# Mutations at the interface of a nanobody with a TonB C-terminal domain protein

The target is a TonB C-terminal domain-containing protein from Flavobacterium, possibly a single domain of it: MKKLIALLLLFYATGAFSQSVATDVDNTIYDISVLDVKPSFSEGQEKLNFYINENGFAAQPKEKRNAKCFALFVVEKDGSLTDIKILGKSKVDARKSEGLIAMLQSLPKWNPGKRNGQQVRVLYVLPLGN

The starting binder is a 126-residue nanobody (VHH): EVQLVESGGGLVQPGGSLRLSCAASGRTSDIFSMAWFRQAPGQEREFVAGIIVVVGITLYADSVRGRFTNSRDNSKNTLYLQMNSLRAEDTAVYYCAAQTPASFYSMRDEEAYDYWGQGTLVTVSS

In silico complex, binder last:
Amino acid sequence: MKKLIALLLLFYATGAFSQSVATDVDNTIYDISVLDVKPSFSEGQEKLNFYINENGFAAQPKEKRNAKCFALFVVEKDGSLTDIKILGKSKVDARKSEGLIAMLQSLPKWNPGKRNGQQVRVLYVLPLGN
Amino acid sequence: EVQLVESGGGLVQPGGSLRLSCAASGRTSDIFSMAWFRQAPGQEREFVAGIIVVVGITLYADSVRGRFTNSRDNSKNTLYLQMNSLRAEDTAVYYCAAQTPASFYSMRDEEAYDYWGQGTLVTVSS
Repeated sequence: MKKLIALLLLFYATGAFSQSVATDVDNTIYDISVLDVKPSFSEGQEKLNFYINENGFAAQPKEKRNAKCFALFVVEKDGSLTDIKILGKSKVDARKSEGLIAMLQSLPKWNPGKRNGQQVRVLYVLPLGN
Repeated sequence: EVQLVESGGGLVQPGGSLRLSCAASGRTSDIFSMAWFRQAPGQEREFVAGIIVVVGITLYADSVRGRFTNSRDNSKNTLYLQMNSLRAEDTAVYYCAAQTPASFYSMRDEEAYDYWGQGTLVTVSS
């Protein structure tokens, strides 16, 4: 009985303890609508638009619903970009997409988003024209 | 066309749990994202939880974060909402919605969603 009770408590405690003792590393991905500070390109939007245009895309459609495609990526806590995808209404040219992804990866780090004073991971949606 | 059918609503006590399902049919390969919205009596419809299908990233309203879990079974084209620790303020009609790439511009704005289910009622009452 003592060994069984101790085993149950250990099993119960290790399960709960392992999960509850983990410190608050917040790996949640947020979207920009719930942030105190939105992520931004460190050299500014005008420069970002220039790089987008150099890769054969139109930046900043007047209406977001008029976008022909989107660059989706995670802005990490350190401002690096991960999980970059180019998605569109129809098949996007693979070489054009690869070019844009390579360009985005080559840029200086972004200013990260913040929530409650803490840098957080952010899903960023960049609408693109042509 | 995409058709969405919600199920799993019902009456539950505070602190209880409920699992909603949304079965998608039709041209489901066109779905870019799916979401749950809810509307309480006399209130505007509000975003609850969403998922971007191709990448599996889930987003939540702050009021439900940590209590609700959004998930999708890709093989069945079914979106699930596991609702735990339910509160009276969670009482609402819950709607499943789907978005194509053509209309995508926001995960949270109901106007960005092309397809809607009929809704399923969730009542949290002691």

The site centres on a hydrophobic strand surface formed by target F70, L72, L87, L123 and V125. Around it lie a loop carrying I29, D31 and S33, and a helix carrying K64 and R65. Binder F32 in CDR1, I52 and I57 in CDR2, and F104 in CDR3 cover the strands, while binder Y105 and R108 reach the polar margins.

Every structure and binding outcome described here is a computational prediction, with no measurement behind it. Residues are numbered sequentially along each chain, without an antibody numbering scheme. Each round mutates the best design so far, called the template, and is compared with it.

## Round 1: I57F and R108K

Together, I57F in CDR2 and R108K in CDR3 are predicted to leave the binder holding the target far less tightly. In the template, I57 rests against target I29 and L123, while R108 forms a salt bridge with target D31 and a hydrogen bond with S33. The mutant has no reliable pose. Phenylalanine is bulkier than isoleucine, and lysine keeps arginine's charge without its hydrogen-bonding geometry, but the two effects cannot be separated here.

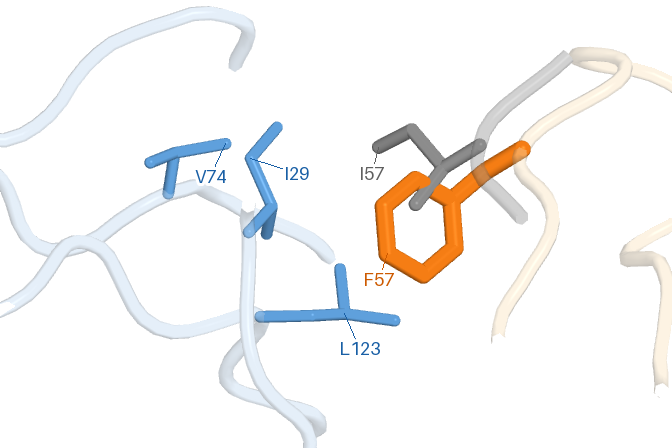
I57F, with the old side chain in gray, the new one in orange, and target I29, V74 and L123 in blue. Dashes in these pictures mark polar contacts in a single prediction; the text follows the consensus of the predictions, so the two can differ.

## Round 2: Y105R

When introduced into CDR3, Y105R impairs predicted binding. The tyrosine lies against target K64 and R65 and hydrogen-bonds to the latter, whereas the arginine variant cannot be placed with confidence. A plausible cause is repulsion between the new positive charge and these basic target residues.

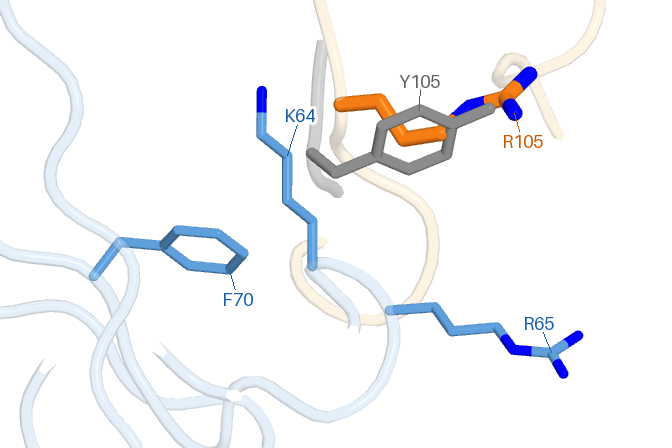
Y105R beside target K64, R65 and F70.

## Round 3: V55Q

Within CDR2, the V55Q change greatly increases the binder's predicted affinity. Valine contacts target K85. Glutamine keeps that contact and adds a hydrogen bond to the backbone of target D83, suggesting that a longer, polar side chain suits this edge of the site.

Elsewhere, binder D62 gains contact with target V34, binder P101 with target L87, and binder F104 with target L72. Binder I52 and A102 ease away from target L72 and K89, respectively. V55Q is carried forward in the template.

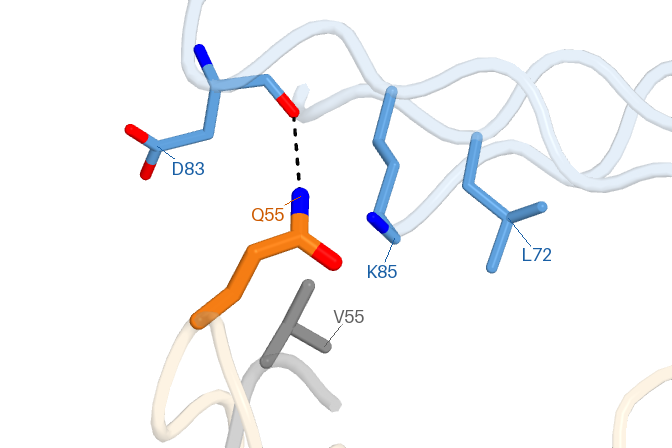
V55Q with target L72, D83 and K85.

## Round 4: A102V

A102V in CDR3 is expected to leave the binder attached much less tightly. Alanine only grazes target K89, while valine meets target F70. Despite some new contacts elsewhere, binder L59 loses target L123, binder D62 loses target V34, and binder P101 trades target L87 for K89. The branched side chain may gain its hydrophobic contact at the expense of the surrounding fit.

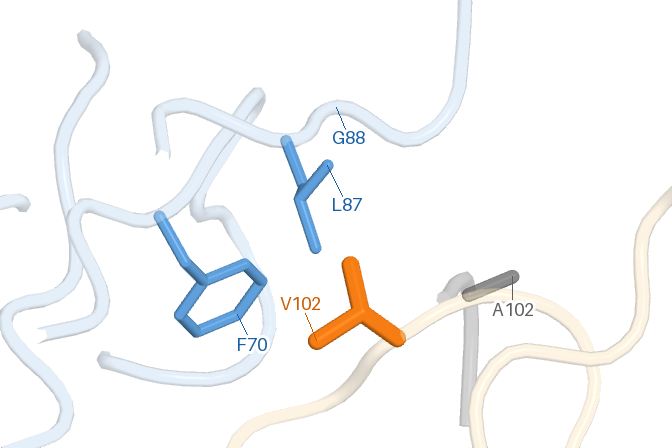
A102V near target F70, L87 and G88, with the old binder overlaid on the new pose.

## Round 5: F104D

Introducing F104D into CDR3 impairs modelled binding. The phenylalanine ring sits among target F70, L72, L87 and V125, whereas aspartate finds no stable partner. The pose shifts: binder Y105 reaches target V125, and binder I57 and L59 both leave target L123. A small, charged side chain is probably a poor match for this nonpolar surface.

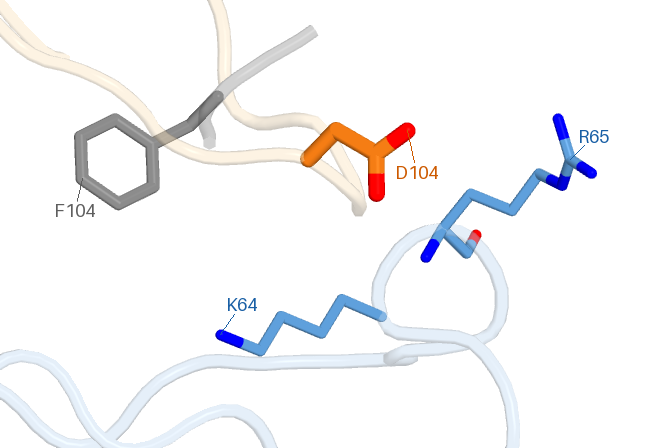
F104D with target K64 and R65, the old binder superimposed on the new pose.

## Round 6: F104P

The F104P change sharply decreases computed affinity. Proline still touches target F70 and V125 but does not reach L72 or L87, and binder P101 also loses target L87. Nonpolar character alone therefore seems insufficient. Proline also constrains the CDR3 backbone, which may explain why it fares worse than aspartate despite retaining more contact.

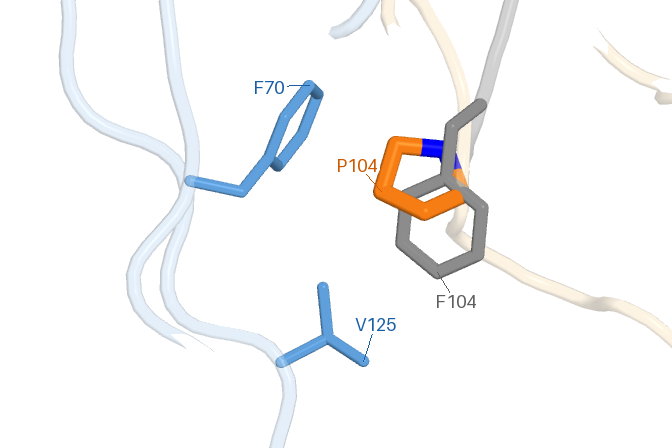
F104P against target F70 and V125, with the old binder laid over the new pose.

## Round 7: R108F

In the prediction, R108F leaves the binder gripping the target far less tightly. Phenylalanine stays against target D31 but can form neither the salt bridge to it nor the hydrogen bond to target S33. Binder I57 also loses target L123. The likely cost is a nonpolar ring beside a carboxylate that previously had a positive partner.

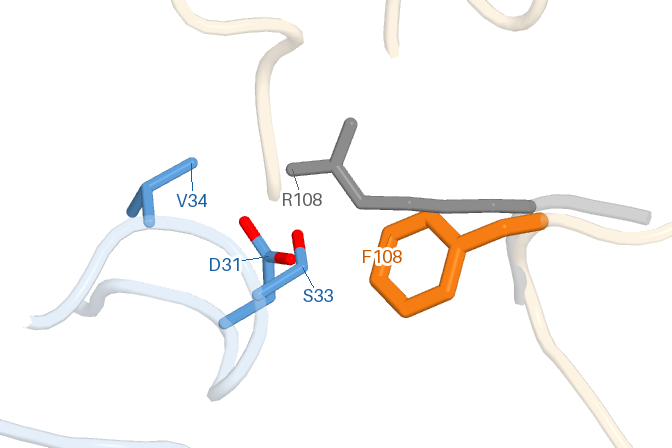
R108F beside target D31, S33 and V34.

## Round 8: A102V and R108F

When introduced together, A102V and R108F severely impair predicted binding. Here valine only brushes target K89, as alanine does, while F108 again touches target D31 without arginine's polar bonds. Binder L59 gains target I29, and binder I57 loses target L123. Each mutation is unfavorable alone, and neither rescues the other.

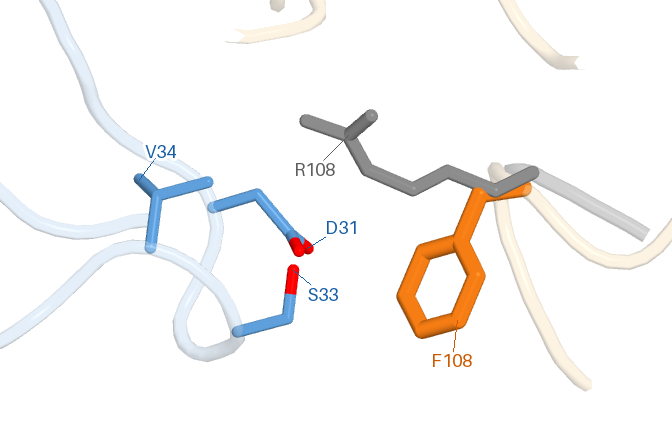
The R108F mutation of this pair, with target D31, S33 and V34.

## Round 9: F104P and Y105G

Within CDR3, the F104P and Y105G changes greatly decrease predicted affinity. Of phenylalanine's partners, proline retains only target F70, and glycine gives up tyrosine's contacts with target K64 and R65. Binder I57 and L59 also lose target L123. Removing adjacent aromatic side chains probably costs both surface coverage and loop shape, although F104P alone is so damaging that glycine's share is unclear.

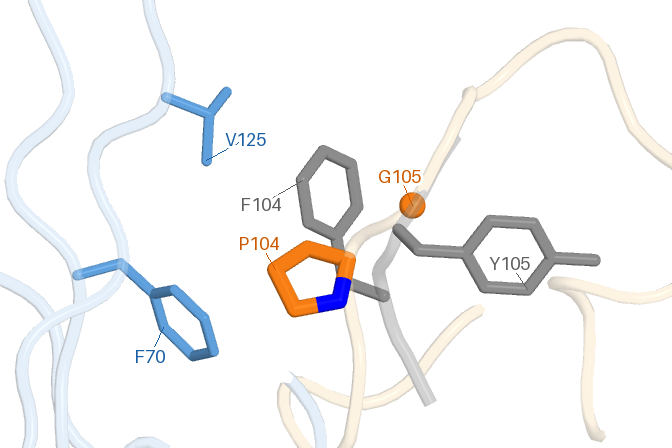
F104P and Y105G with target F70 and V125, the old binder overlaid on the new pose.

## Round 10: I57A

I57A in CDR2 is predicted to leave the binder bound much less tightly. No dependable pose emerges, and alanine is probably too short to span target I29 and L123 as isoleucine does. Round 1 is compatible with a need for a medium-sized aliphatic residue here, but only this round isolates the position.

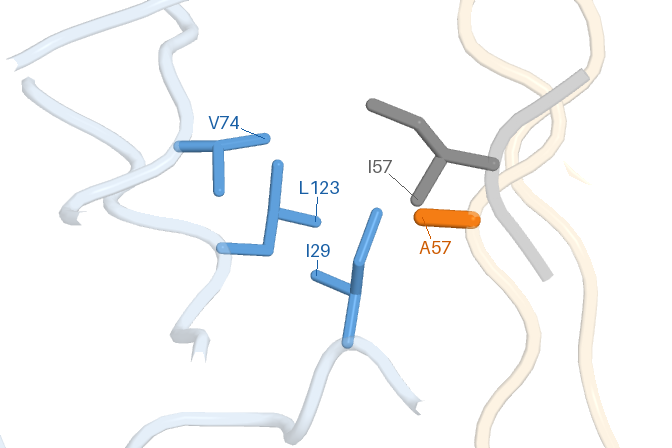
I57A near target I29, V74 and L123.

## Round 11: M107F and E111K

Introduced together into CDR3, M107F and E111K improve predicted binding. M107 has no persistent target contact, whereas F107 settles against target L72 and L123. E111 forms a salt bridge with target R65, which K111 gives up without finding another partner. Binder R108 fits less closely against target D31 but keeps its salt bridge.

Added coverage of the hydrophobic strands plausibly outweighs the lost charge pair, though neither mutation is tested alone. Both join V55Q in the template.

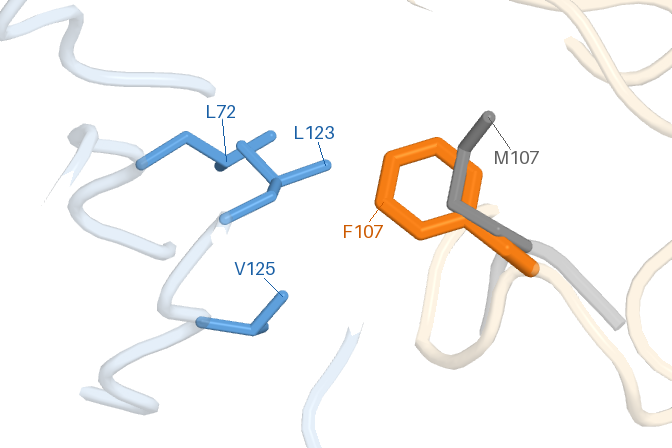
M107F with target L72, L123 and V125.

## Round 12: R108F

Within the new template, the R108F change greatly decreases modelled affinity. Arginine's bonds to target D31 and S33 are no longer possible, and the mutant cannot be positioned reliably. The added hydrophobic contact at binder F107 apparently does not make this polar anchor dispensable.

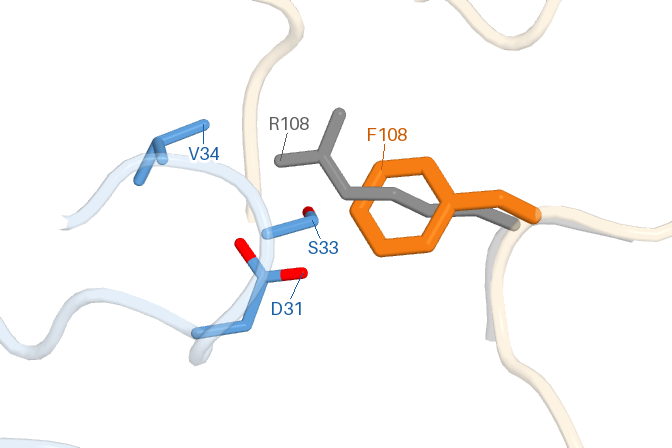
R108F with target D31, S33 and V34, the variant laid onto the earlier design's pose.

## Round 13: A102N and F107Y

A102N and F107Y are expected to leave the binder holding the target far less tightly. Asparagine loses alanine's faint contact with target K89. Tyrosine keeps target L123 but exchanges L72 for V125. Nearby, binder F104 loses target L87, and binder Y105 no longer rests against target R65. The added hydroxyl may sit poorly on the nonpolar strands, or asparagine may disturb the loop; the pair does not distinguish these causes.

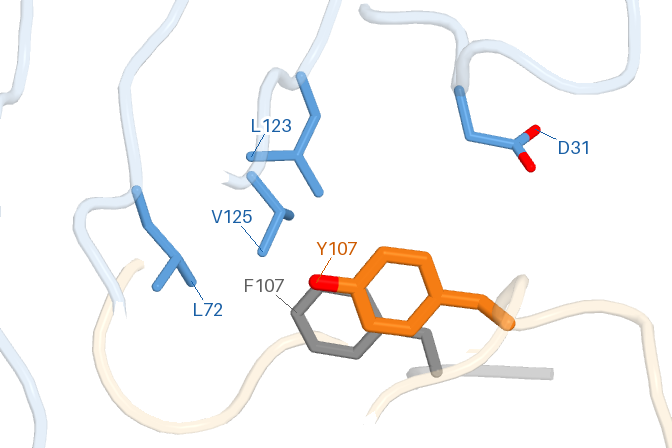
F107Y among target D31, L72, L123 and V125.

## Round 14: F104P and R108F

When combined in this binder, F104P and R108F strongly impair computed binding. Position 104 leaves target F70, L87 and V125 and merely skims K64. F108 lies against target D31 and V34 in place of arginine's polar bonds. A new hydrogen bond from the backbone of binder F107 to target D31 appears insufficient to offset two mutations that are each unfavorable alone.

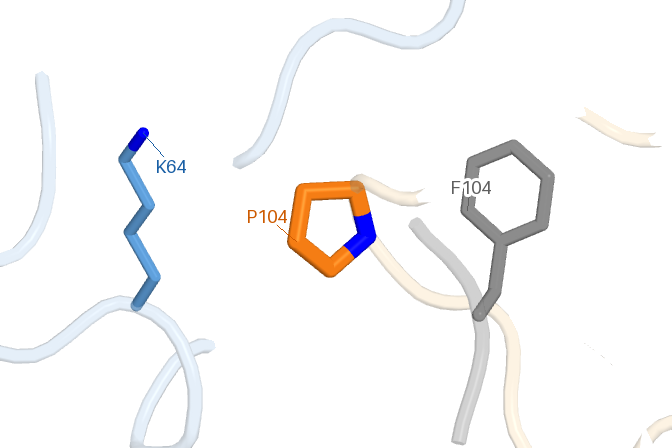
F104P near target K64, with the old binder superimposed on the new pose.

## Round 15: P101V

Within CDR3, the P101V change sharply decreases predicted affinity. Proline rests on target L87, while valine makes no lasting contact. The pose shifts, with binder F32 moving off target L72 and onto G88, and binder F104 losing target F70. Since the two residues are similar in size, proline's backbone constraint may be what holds the loop in register.

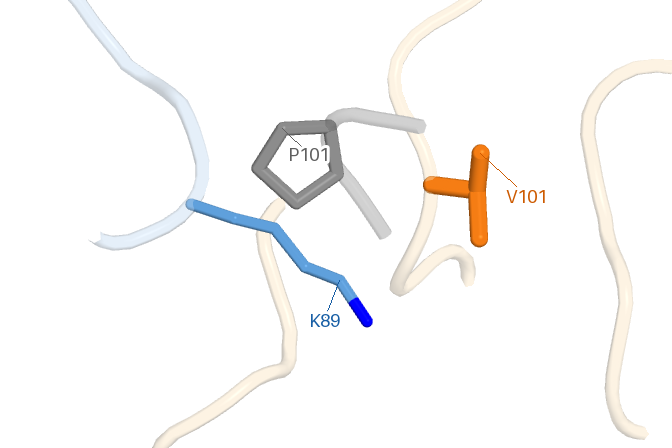
P101V near target K89, with the old binder laid over the new pose.

## Round 16: R108L

R108L is predicted to leave the binder bound less tightly. Leucine touches target D31 but lacks the salt bridge and the hydrogen bond to target S33, and other contacts are unchanged. The penalty is smaller than with phenylalanine, suggesting that losing the polar bonds is costly in itself and that a rigid ring adds to the cost.

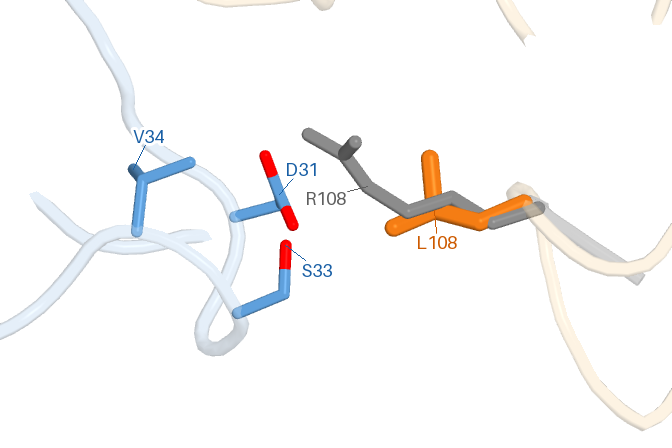
R108L beside target D31, S33 and V34.

## Round 17: F104W and R108P

Introducing F104W and R108P severely impairs modelled binding. Tryptophan, although larger than phenylalanine, keeps target V125 and loses F70 and L87. Proline contacts target D31 without arginine's polar bonds. Binder I57 and P101 also lose target L123 and L87, respectively. Both the hydrophobic centre and the polar margin are disturbed, so the outcome cannot be assigned to either mutation.

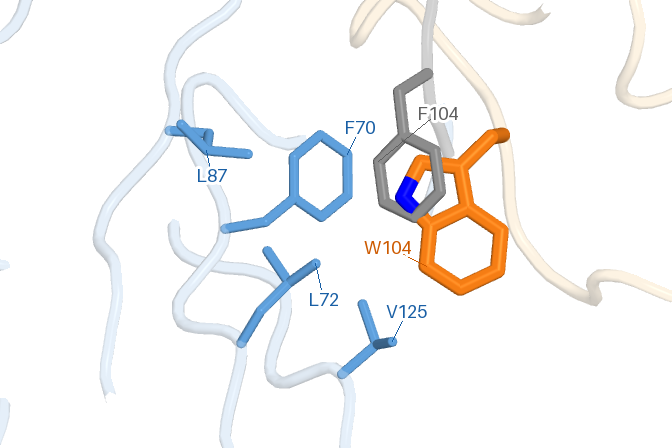
F104W with target F70, L72, L87 and V125.

## Round 18: A102V and R108F

Within this template, the A102V and R108F changes greatly decrease predicted affinity, as in round 8. Valine keeps only a marginal contact with target K89, and F108 touches target D31 without bonding to it or to S33. Binder L59 also loses target D31. R108F alone carries a large penalty in this template and could account for the result.

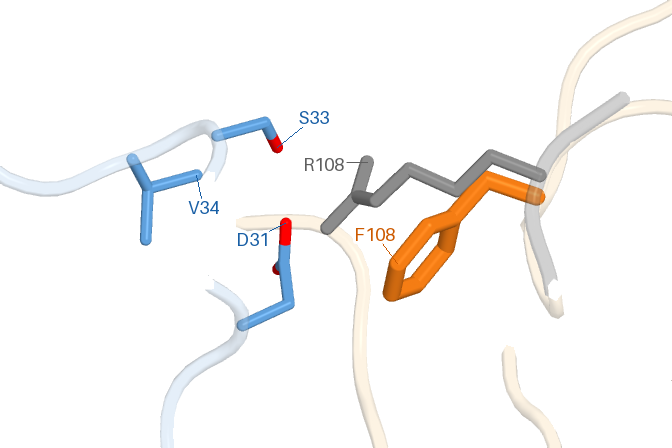
R108F in this double mutant, with target D31, S33 and V34.

## The resulting design

The best design carries V55Q, M107F and E111K: EVQLVESGGGLVQPGGSLRLSCAASGRTSDIFSMAWFRQAPGQEREFVAGIIVVQGITLYADSVRGRFTNSRDNSKNTLYLQMNSLRAEDTAVYYCAAQTPASFYSFRDEKAYDYWGQGTLVTVSS

It is predicted to bind far better than the starting nanobody, and its interface is modelled with confidence. Binder Q55 still contacts target K85, but the hydrogen bond to target D83 seen in round 3 is not evident, so that bond may not fully explain glutamine's benefit.

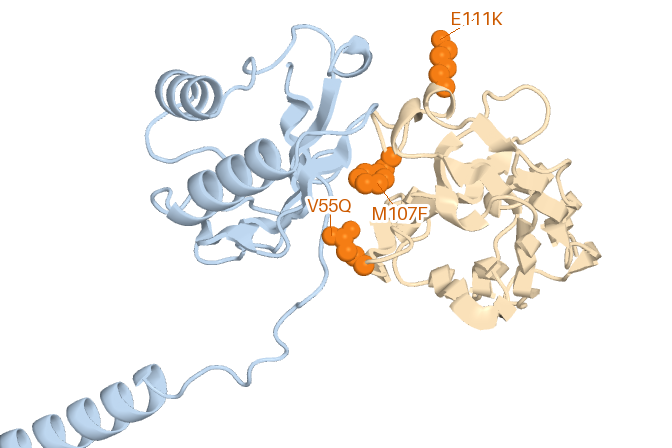
The whole final complex, with the target in pale blue, the binder in pale orange, and the side chains from V55Q, M107F and E111K as orange spheres.

## What this target wants from a binder

The predictions favor well-fitted hydrophobic side chains across the target's strands. Binder F104 covers target F70, L87 and V125, and binder I57 spans target I29 and L123. Binder F107 adds coverage of target L72 and L123, although its benefit is seen only alongside K111. Proline at binder position 101 and a small alanine at 102 appear to keep CDR3 seated.

At the margins, the predictions favor polar partners: arginine at binder position 108 for target D31 and S33, glutamine at 55 beside target K85, and tyrosine at 105 against target K64 and R65. Binder F32 on the strands and the salt bridge from framework D62 to target R115 appear in both the starting and final designs, but neither is tested by mutation.

The predictions disfavor shrinking binder I57, placing aspartate or proline at 104, putting valine at 101 or 102, bringing a positive charge to 105, and replacing R108 with a nonpolar residue. A new contact is not enough by itself, since many variants gain one while losing established contacts and are predicted to bind more weakly.